Shaping an antibody Fv against a DUF1573 domain-containing protein

The starting design was an antibody Fv whose heavy and light variable domains sat across a loop and neighboring strands of a DUF1573 domain-containing protein from a Saprospiraceae bacterium. All structures and binding effects described here were predicted by computation, not measured. Residues are numbered sequentially along each chain.

Target: MKNLRSLYLFRLLGLVLIAGTFSTGCISAQQTTSGNPASGDVLQFEYTHVSFGPVVKGQTRDTVYHFTNISNEPVQIDLVSACDCTTYTYPEEPIPPGGKGTLAVTFDSSSKEENETLTVDIILKNVNPATGYAYVYQVSYDFDLKLK

Starting design: VH: EVQLQESGPSLVKPSQTLSLTCSVTGDSKSLPVFSWIRKFPGNKLEYMGYIYDSGNTYYHPSLKSRISITRDTSKNQYYLQLNSVTTEDTATYYCASNQLDVWGAGTTVTVSS VL: DIVLTQSPATLSVTPGDSVSLSCRASQSVNSFLHWYQQKSHESPRLLIKYAKHLESGIPSRFSGSGSGTDFTLSINSVETEDFGMYFCQQVHEQPLTFGGGTKLEIK

Here is the predicted structure of the unmutated complex.
């Protein structure tokens, strides 16, 4: 069903990802702060970063990111983008105003050779009026890889 | 199913104002954003700007004060006005909805003396 | 402004060939790159969103890959209806910009 009756709000991706072409910490750190949603957002995450700690290569880890629709309109996730090492489950149906949702993530360490911080992009069907494009939210996790 | 169709003059003289209309038909009358894009001779595409459901607009900086995007929700129409045109504004003009997933057929406008 | 450079400008192939079209950004756009097809006398049609996500209704012979600055659109076994122009677009920062296009034509 191609129903676009809901009003959409779209925040500039450039806040993080435009500045994300730089490796300076001011951009990435600001986007991963738990419980600190950007002004004018439609989703509020309880936290945006998870540290798995020690992970023996070949093991998996699971986590869940929790969010609330803080807008006055339904919110629907269009797609989620992540590395092949990350699998995920998210609600496909619209989330009503004030409603809650989860992004369940499984990390598979089999292909990893070093410690990393990995990101998961959450792209909404909702459109940001400031840019004319979809809202994008980013969550992340890191791990301490143990080869034995 | 949603359809977009551009209409307006095919020839405009330099220094005049170009005015185009995007008419929307189909099941959905509440698309949150409509954009105008143009394609110059030589296949160069330029994103001109958009209008959001609430009336908020964005305009490409190079088009600044000479562009206006407006709407009439009772007619389900969206409008592009480009003031003080030059031959450099000769292009095919498209309207598109949302994240450019639905496009109109396009209308070719020549700016010539 | 982020400049997108598409190559080659023209690619001549026989139906059944497999091809790859390149889009290179002047700075990282992460995965925020879309691909469009435009056939003669038609409007652009969205093929791929966010580098690799196939739009609904687009044949599976189309695929996308890449991130950062280097992106590829691949067509496995080109069909006669695939000939036309292909454009990339970055949606990473305003102003949103398009590549110059690649013309896919019959040999």
């Amino acid at each position: 069903m191609k129903n676009l009756r809901s009003l959409y709000l779209f925040r500039l991706l450039g806040l993080v990802l435009i500045a994300g072409t730089f490796s300076t910490g001011c951009i990435s750190a600001q986007q991963t702060t738990s419980g600190n949603p950007a002004s004018g957002d439609v989703l509020q995450f309880e936290y945006t970063h998870v540290s798995f700690g020690p992970v023996v290569k070949g093991q998996t880890r699971d986590t869940v990111y929790h969010f609330t629709n803080i807008s006055n309109e339904p919110v629907q996730i269009d797609l989620v983008s992540a590395c092949d090492c990350t699998t995920y489950t998210y609600p496909e149906e619209p989330i009503p105003p004030g409603g809650k949702g989860t992004l369940a993530v499984t990390f598979d360490s089999s292909s990893k050779e070093e410690n990393e911080t990995l990101t998961v992009d959450i792209i909404l069907k909702n459109v940001n009026p400031a840019t004319g494009y979809a809202y994008v939210y980013q969550v992340s996790y890191d791990f301490d890889l143990k080869l034995k | 199913e949603v359809q977009l169709q551009e209409s307006g003059p095919s020839l405009v003289k330099p220094s005049q104002t170009l005015s185009l209309t995007c008419s929307v038909t189909g099941d959905s009358k509440s698309l949150p954003v409509f954009s105008w894009i143009r394609k110059f001779p030589g296949n160069k595409l330029e994103y001109m700007g958009y209008i959001y459901d609430s009336g908020n607009t964005y305009y490409h900086p190079s088009l600044k004060s000479r562009i206006s995007i407006t709407r009439d929700t009772s007619k389900n129409q969206y409008y592009l006005q480009l003031n003080s045109v030059t031959t450099e504004d000769t292009a095919t003009y498209y309207c598109a909805s949302n994240q450019l997933d639905v496009w109109g057929a396009g209308t070719t406008v020549t700016v010539s003396s | 402004d982020i400049v997108l450079t598409q190559s080659p400008a023209t690619l001549s192939v026989t139906p059944g060939d497999s091809v790859s079209l390149s889009c290179r950004a002047s700075q990282s756009v992460n995965s925020f790159l879309h691909w469009y097809q435009q056939k003669s006398h038609e409007s652009p049609r969205l093929l791929i969103k966010y580098a690799k996500h196939l739009e609904s209704g687009i044949p599976s012979r189309f695929s996308g890959s890449g991130s950062g600055t280097d992106f590829t659109l691949s067509i496995n076994s080109v069909e006669t209806e695939d000939f036309g122009m292909y454009f990339c677009q970055q949606v990473h920062e305003q102003p949103l910009t398009f590549g110059g296009g690649t013309k896919l034509e019959i040999k």

The heavy chain held the loop. Heavy Y50 hydrogen-bonded to the target backbone from P129 to G132, while heavy V33 and Y52 rested on target V127 and P129. Heavy Q99 and light Q89, V91 and L96 surrounded target Y133. Along the strands, light F32, Y50 and H53 met target V136, I123 and L79/S81, respectively. Each candidate was built from and compared with the best design so far, called the reference.

The first candidate combined heavy L31→N, heavy Y50→T and light H53→N, and was expected to be a much weaker binder. No reliable pose emerged. Threonine is probably too short to replace the tyrosine's bonds to the loop backbone, but light H53 had also bonded to target S81, so the blame could not be assigned.

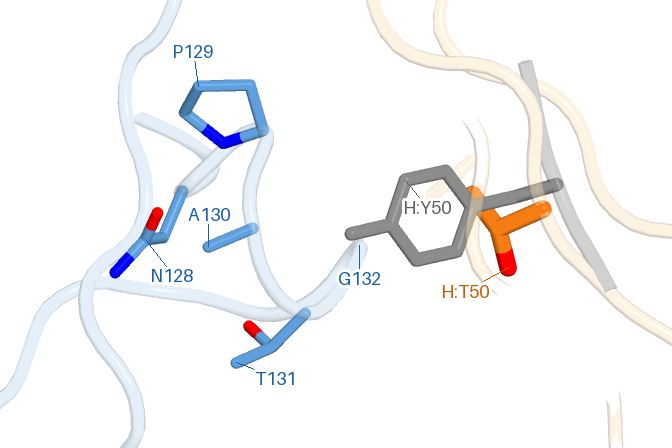
Heavy Y50→T overlaid on the earlier pose near target N128 to G132, with the old side chain gray, the new one orange and target residues blue. The close-ups each come from a single predicted structure, whose polar contacts are dashed; only those that persist from model to model count as bonds in the text.

Heavy Y52→F scored far below the reference, leaving the binding mode uncertain. The mutation removed only a hydroxyl, and phenylalanine should be able to pack on target P129 as tyrosine had. The contacts did not explain so large a loss.

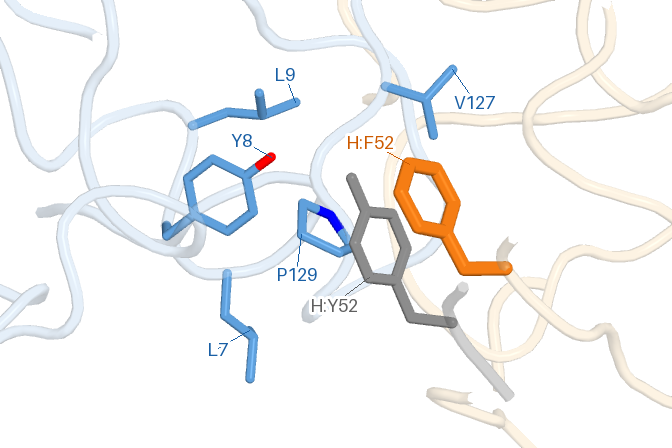
Heavy Y52→F beside target V127 and P129.

Together, heavy S28→G, S30→Q and N98→G were predicted to destabilize the complex severely. Neither serine had made lasting contact, and N98 only grazed target G132. The two glycines may have loosened the binding loops, though there was no dependable pose to check.

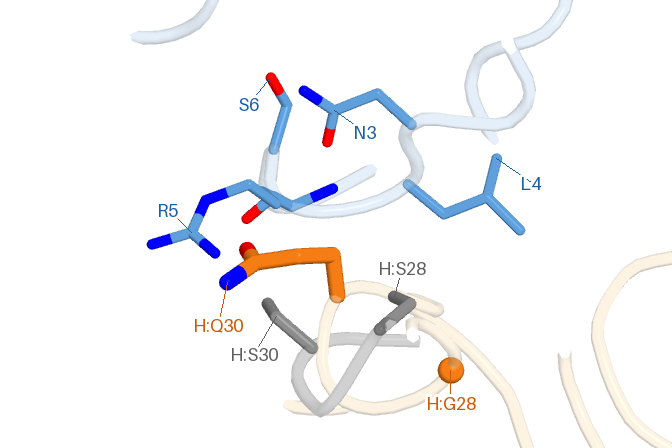
Heavy S30→Q and S28→G overlaid on the earlier pose near target N3 to S6.

With heavy L100→Y, the Fv was expected to be a far weaker binder. The leucine had just brushed target Y133; the tyrosine found no stable partner, and the pose moved. The larger ring may have disturbed the packing around heavy CDR3.

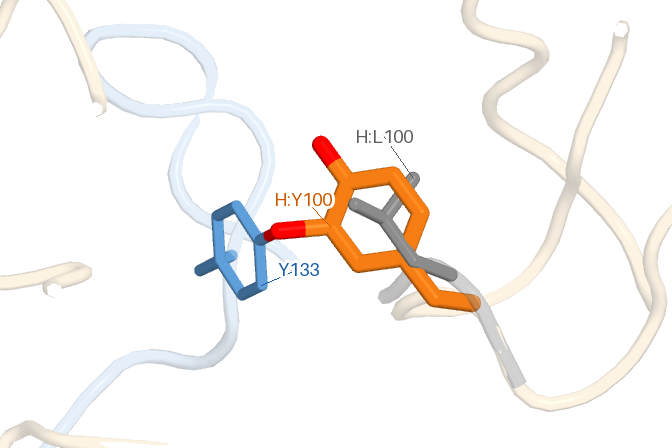
Heavy L100→Y near target Y133, with the old binder overlaid on the new pose.

Heavy N98→R scored far below the reference, and the Fv could not be placed with confidence. A long, charged side chain may fit poorly where asparagine had lightly met target G132.

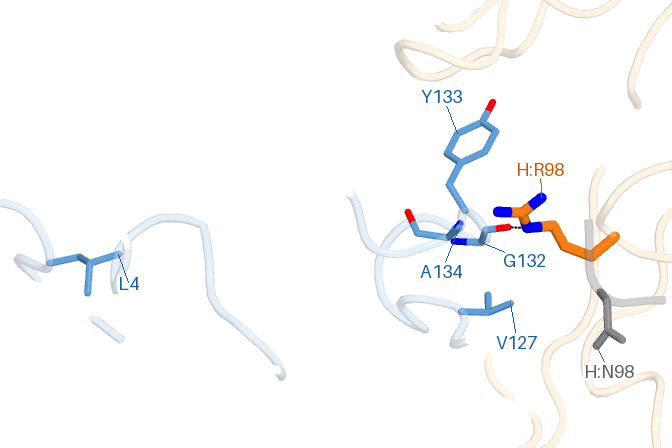
Heavy N98→R near target V127 and G132 to A134.

The candidate with light E93→D was expected to be a weaker binder. Neither acid touched the target consistently, yet the pose shifted and heavy Q99 lost its packing on target Y133. The cost of this small shortening appeared to be indirect.

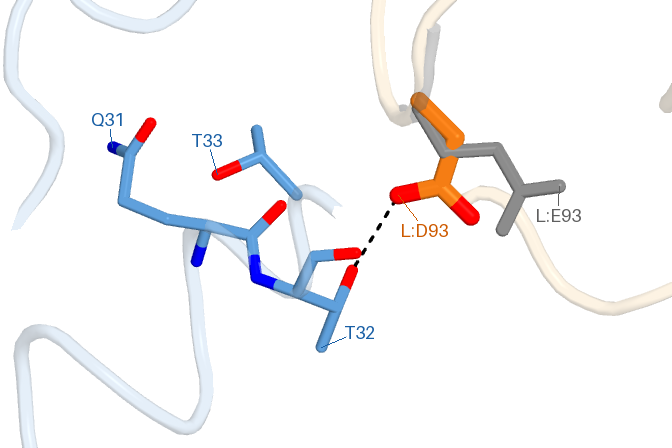
Light E93→D near target Q31 to T33, with the old binder overlaid on the new pose.

Light F32→Y was predicted to stabilize the complex and became part of the reference. In an adjusted pose, the ring still lay on target V136 but also packed against target D121 and hydrogen-bonded to it. Tyrosine can serve both a hydrophobic neighbor and a carboxylate, and reaching D121 probably accounted for the gain.

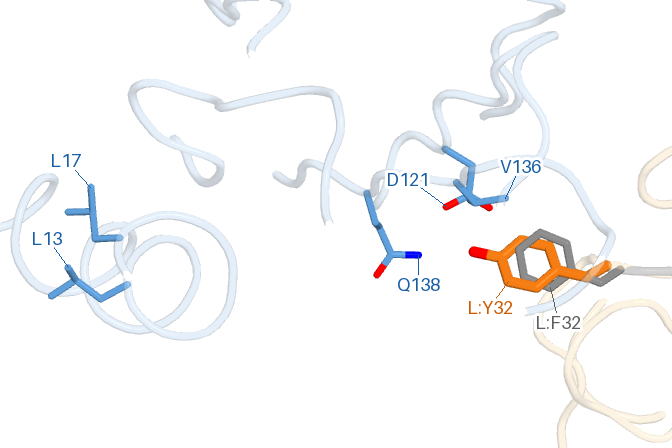
Light F32→Y among target D121, V136 and Q138.

Heavy Y52→H scored above this new reference and was also kept. By now the tyrosine had been packing on target V127 and P129 and bonding to the V127 backbone. Histidine preserved all of this, while heavy N56 gained packing on P129. The smaller polar ring may have let its neighbor approach the loop.

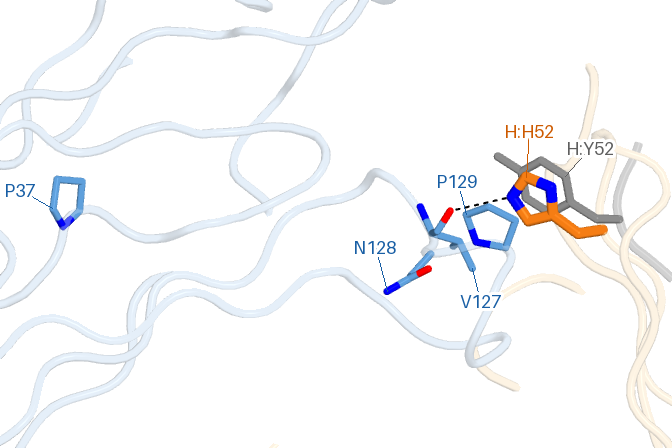
Heavy Y52→H beside target V127, N128 and P129.

Light S31→F was predicted to destabilize the complex and was set aside. The serine had made no persistent contact, whereas phenylalanine packed on target D121 and I123. Added contact alone did not explain the result, though the ring may have competed with light Y32 around D121.

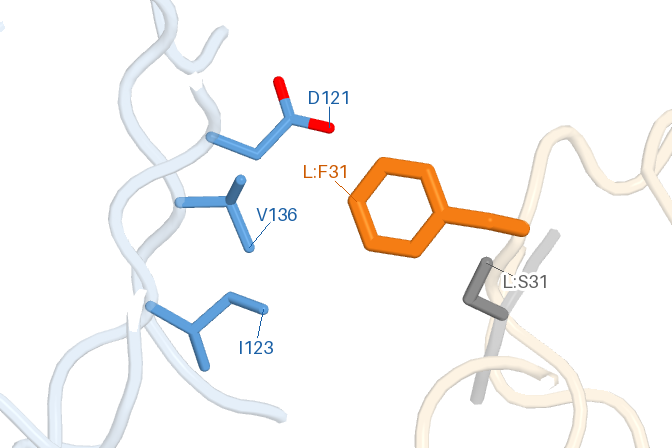
Light S31→F near target D121, I123 and V136.

A candidate carrying heavy Y50→T, heavy Q99→W and light Y50→L scored far below the reference and had no trustworthy pose. It replaced the tyrosine bonded to the loop, put a bulky ring where glutamine had met target A134, and removed the aromatic cover of target L79 and I123. Any of these could have been costly.

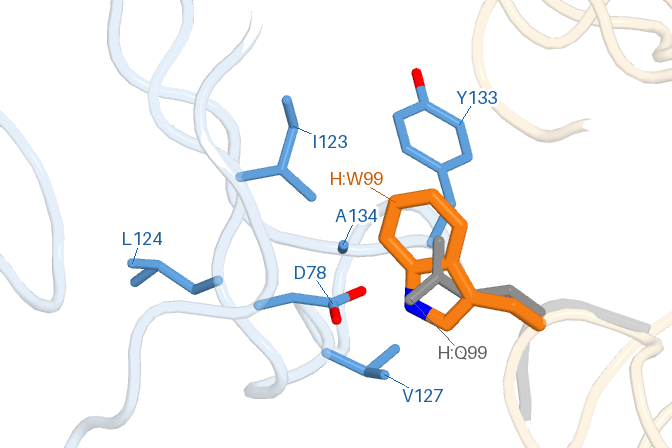
Heavy Q99→W overlaid on the earlier pose near target I123, V127, Y133 and A134.

Heavy S54→R and N56→Y with light K52→D were predicted to destabilize the complex greatly. The arginine found no partner, and the aspartate lost the lysine's bond to the target A82 backbone, which a carboxylate cannot donate. Heavy Y56 packed on target P37 and P129, but in the shifted pose heavy H52 left target V127 and light H53 lost its bond to target S81.

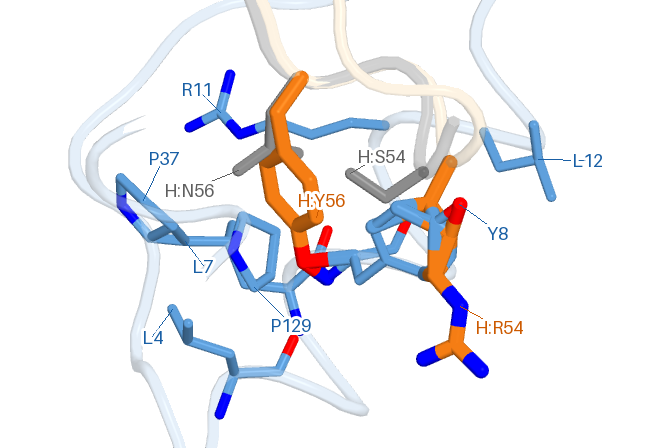
Heavy N56→Y and S54→R near target P37 and P129, with the old binder overlaid on the new pose.

The combination of heavy H52→I, heavy Q99→I and light K49→V was expected to give a much weaker binder. Three polar side chains became branched hydrocarbons, unable to keep the histidine's bond to target V127 or the lysine's salt bridge with target D78. No convincing pose remained, and the individual effects could not be separated.

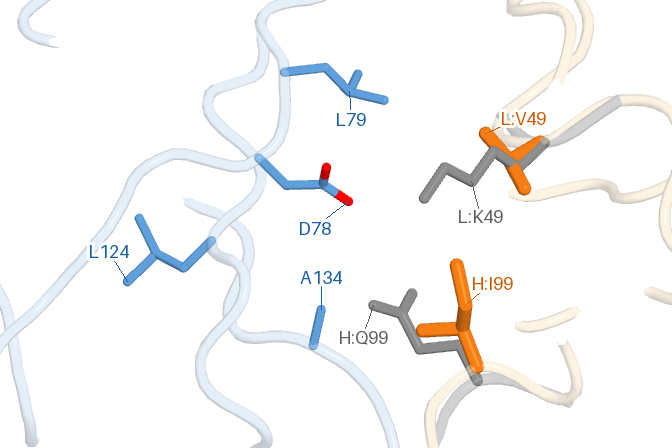
Heavy Q99→I and light K49→V overlaid on the earlier pose near target D78, L79 and A134.

Heavy V33→Y, H52→R and N56→M together scored far below the reference. The tyrosine and methionine kept the packing on target V127 and P129, but the arginine abandoned the loop for a salt bridge with target E73. As the pose changed, heavy Y50 lost its bonds to the backbone of target A130 and T131. The new charge pair apparently did not repay the looser grip.

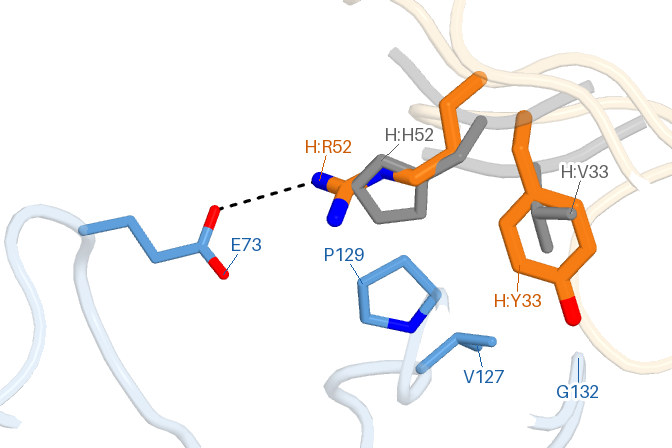
Heavy H52→R and V33→Y near target E73, V127, P129 and G132, with the old binder overlaid on the new pose.

Light S31→F, Y32→L and Q94→L jointly yielded what was expected to be a stronger binder, which became the reference. This time F31 packed on target S81, A82 and D121 and bonded to D121 through its own backbone. L32 gave up the tyrosine's hydrogen bond but packed on target D121 and V136, and L94 traded a bond to the target T131 backbone for packing on that residue. In the altered pose, light N30 bonded to target Q138 and the light Y50 backbone to target S81, while heavy V33 and H52 released target V127. The smaller leucine at light 32 may have made room for the phenylalanine, although its contribution was not isolated.

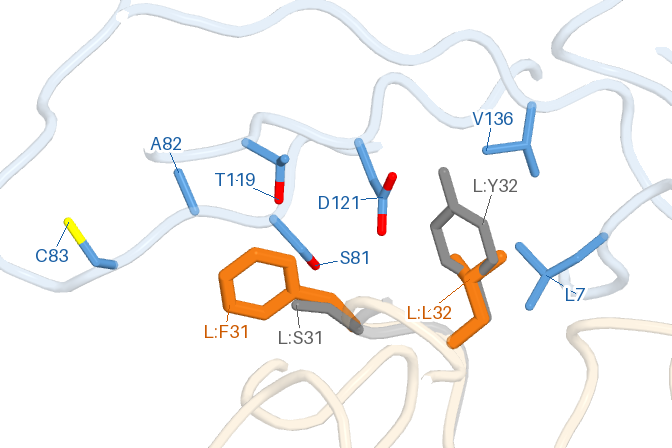
Light S31→F and Y32→L near target S81, A82, D121 and V136, with the old binder overlaid on the new pose.

The reversion light F31→S was predicted to destabilize the complex sharply. Serine kept the backbone bond to target D121 and added another hydrogen bond to it, but the ring's packing disappeared and light H53 lost its bond to target S81. Phenylalanine thus mattered in this setting, although it had been unfavorable with light Y32 and Q94 present.

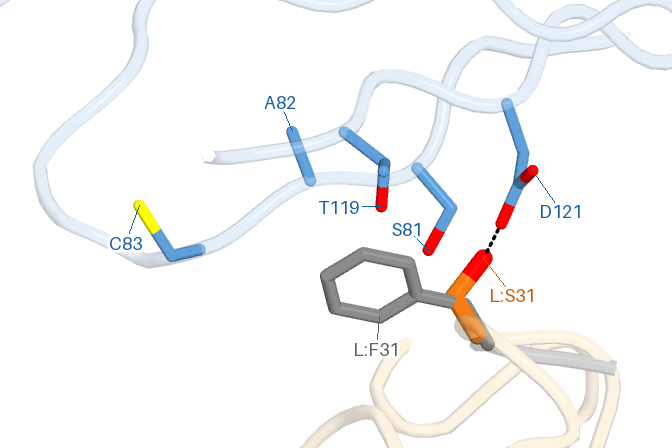
Light F31→S beside target S81, A82 and D121.

The best design overall carried heavy Y52→H and light S31→F, F32→L and Q94→L. It had a confidently modelled interface and was expected to be a much stronger binder than the starting Fv.

Final design: VH: EVQLQESGPSLVKPSQTLSLTCSVTGDSKSLPVFSWIRKFPGNKLEYMGYIHDSGNTYYHPSLKSRISITRDTSKNQYYLQLNSVTTEDTATYYCASNQLDVWGAGTTVTVSS VL: DIVLTQSPATLSVTPGDSVSLSCRASQSVNFLLHWYQQKSHESPRLLIKYAKHLESGIPSRFSGSGSGTDFTLSINSVETEDFGMYFCQQVHELPLTFGGGTKLEIK

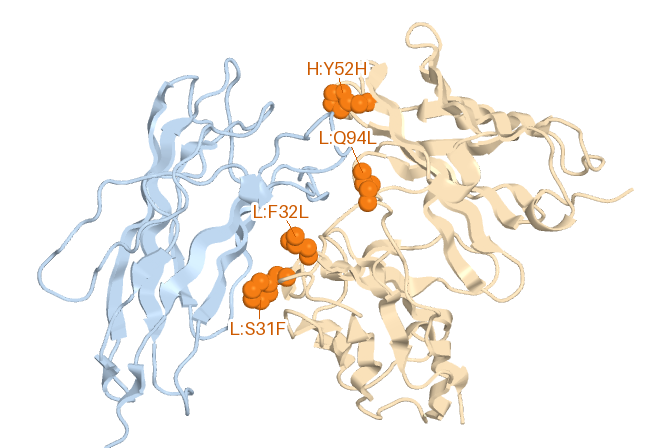
The whole final complex, with the target pale blue, the binder pale orange and side chains that differ from the start as orange spheres.

The predictions favored a binder that held both the target's loop and its strands. On the loop, this meant tyrosine at heavy 50 bonding to the backbone from P129 to G132, a compact polar ring at heavy 52 and asparagine at heavy 56 against P129, and heavy Q99 and light L96 packing on Y133. On the strands, it meant an aromatic ring at light 31 over target S81, A82 and D121, accompanied by leucines at light 32 and 94. Light Y50 covered target L79 and I123, light H53 bonded to target S81, and light K52 paired with target D84, though none of these three was tested alone.

The predictions disfavored arginine at heavy 98, tyrosine at heavy 100, phenylalanine at heavy 52 and aspartate at light 93, as well as combinations that stripped away polar contacts or loaded the heavy loops with bulky residues. An added contact was favored only when it suited its neighbors and the pose as a whole.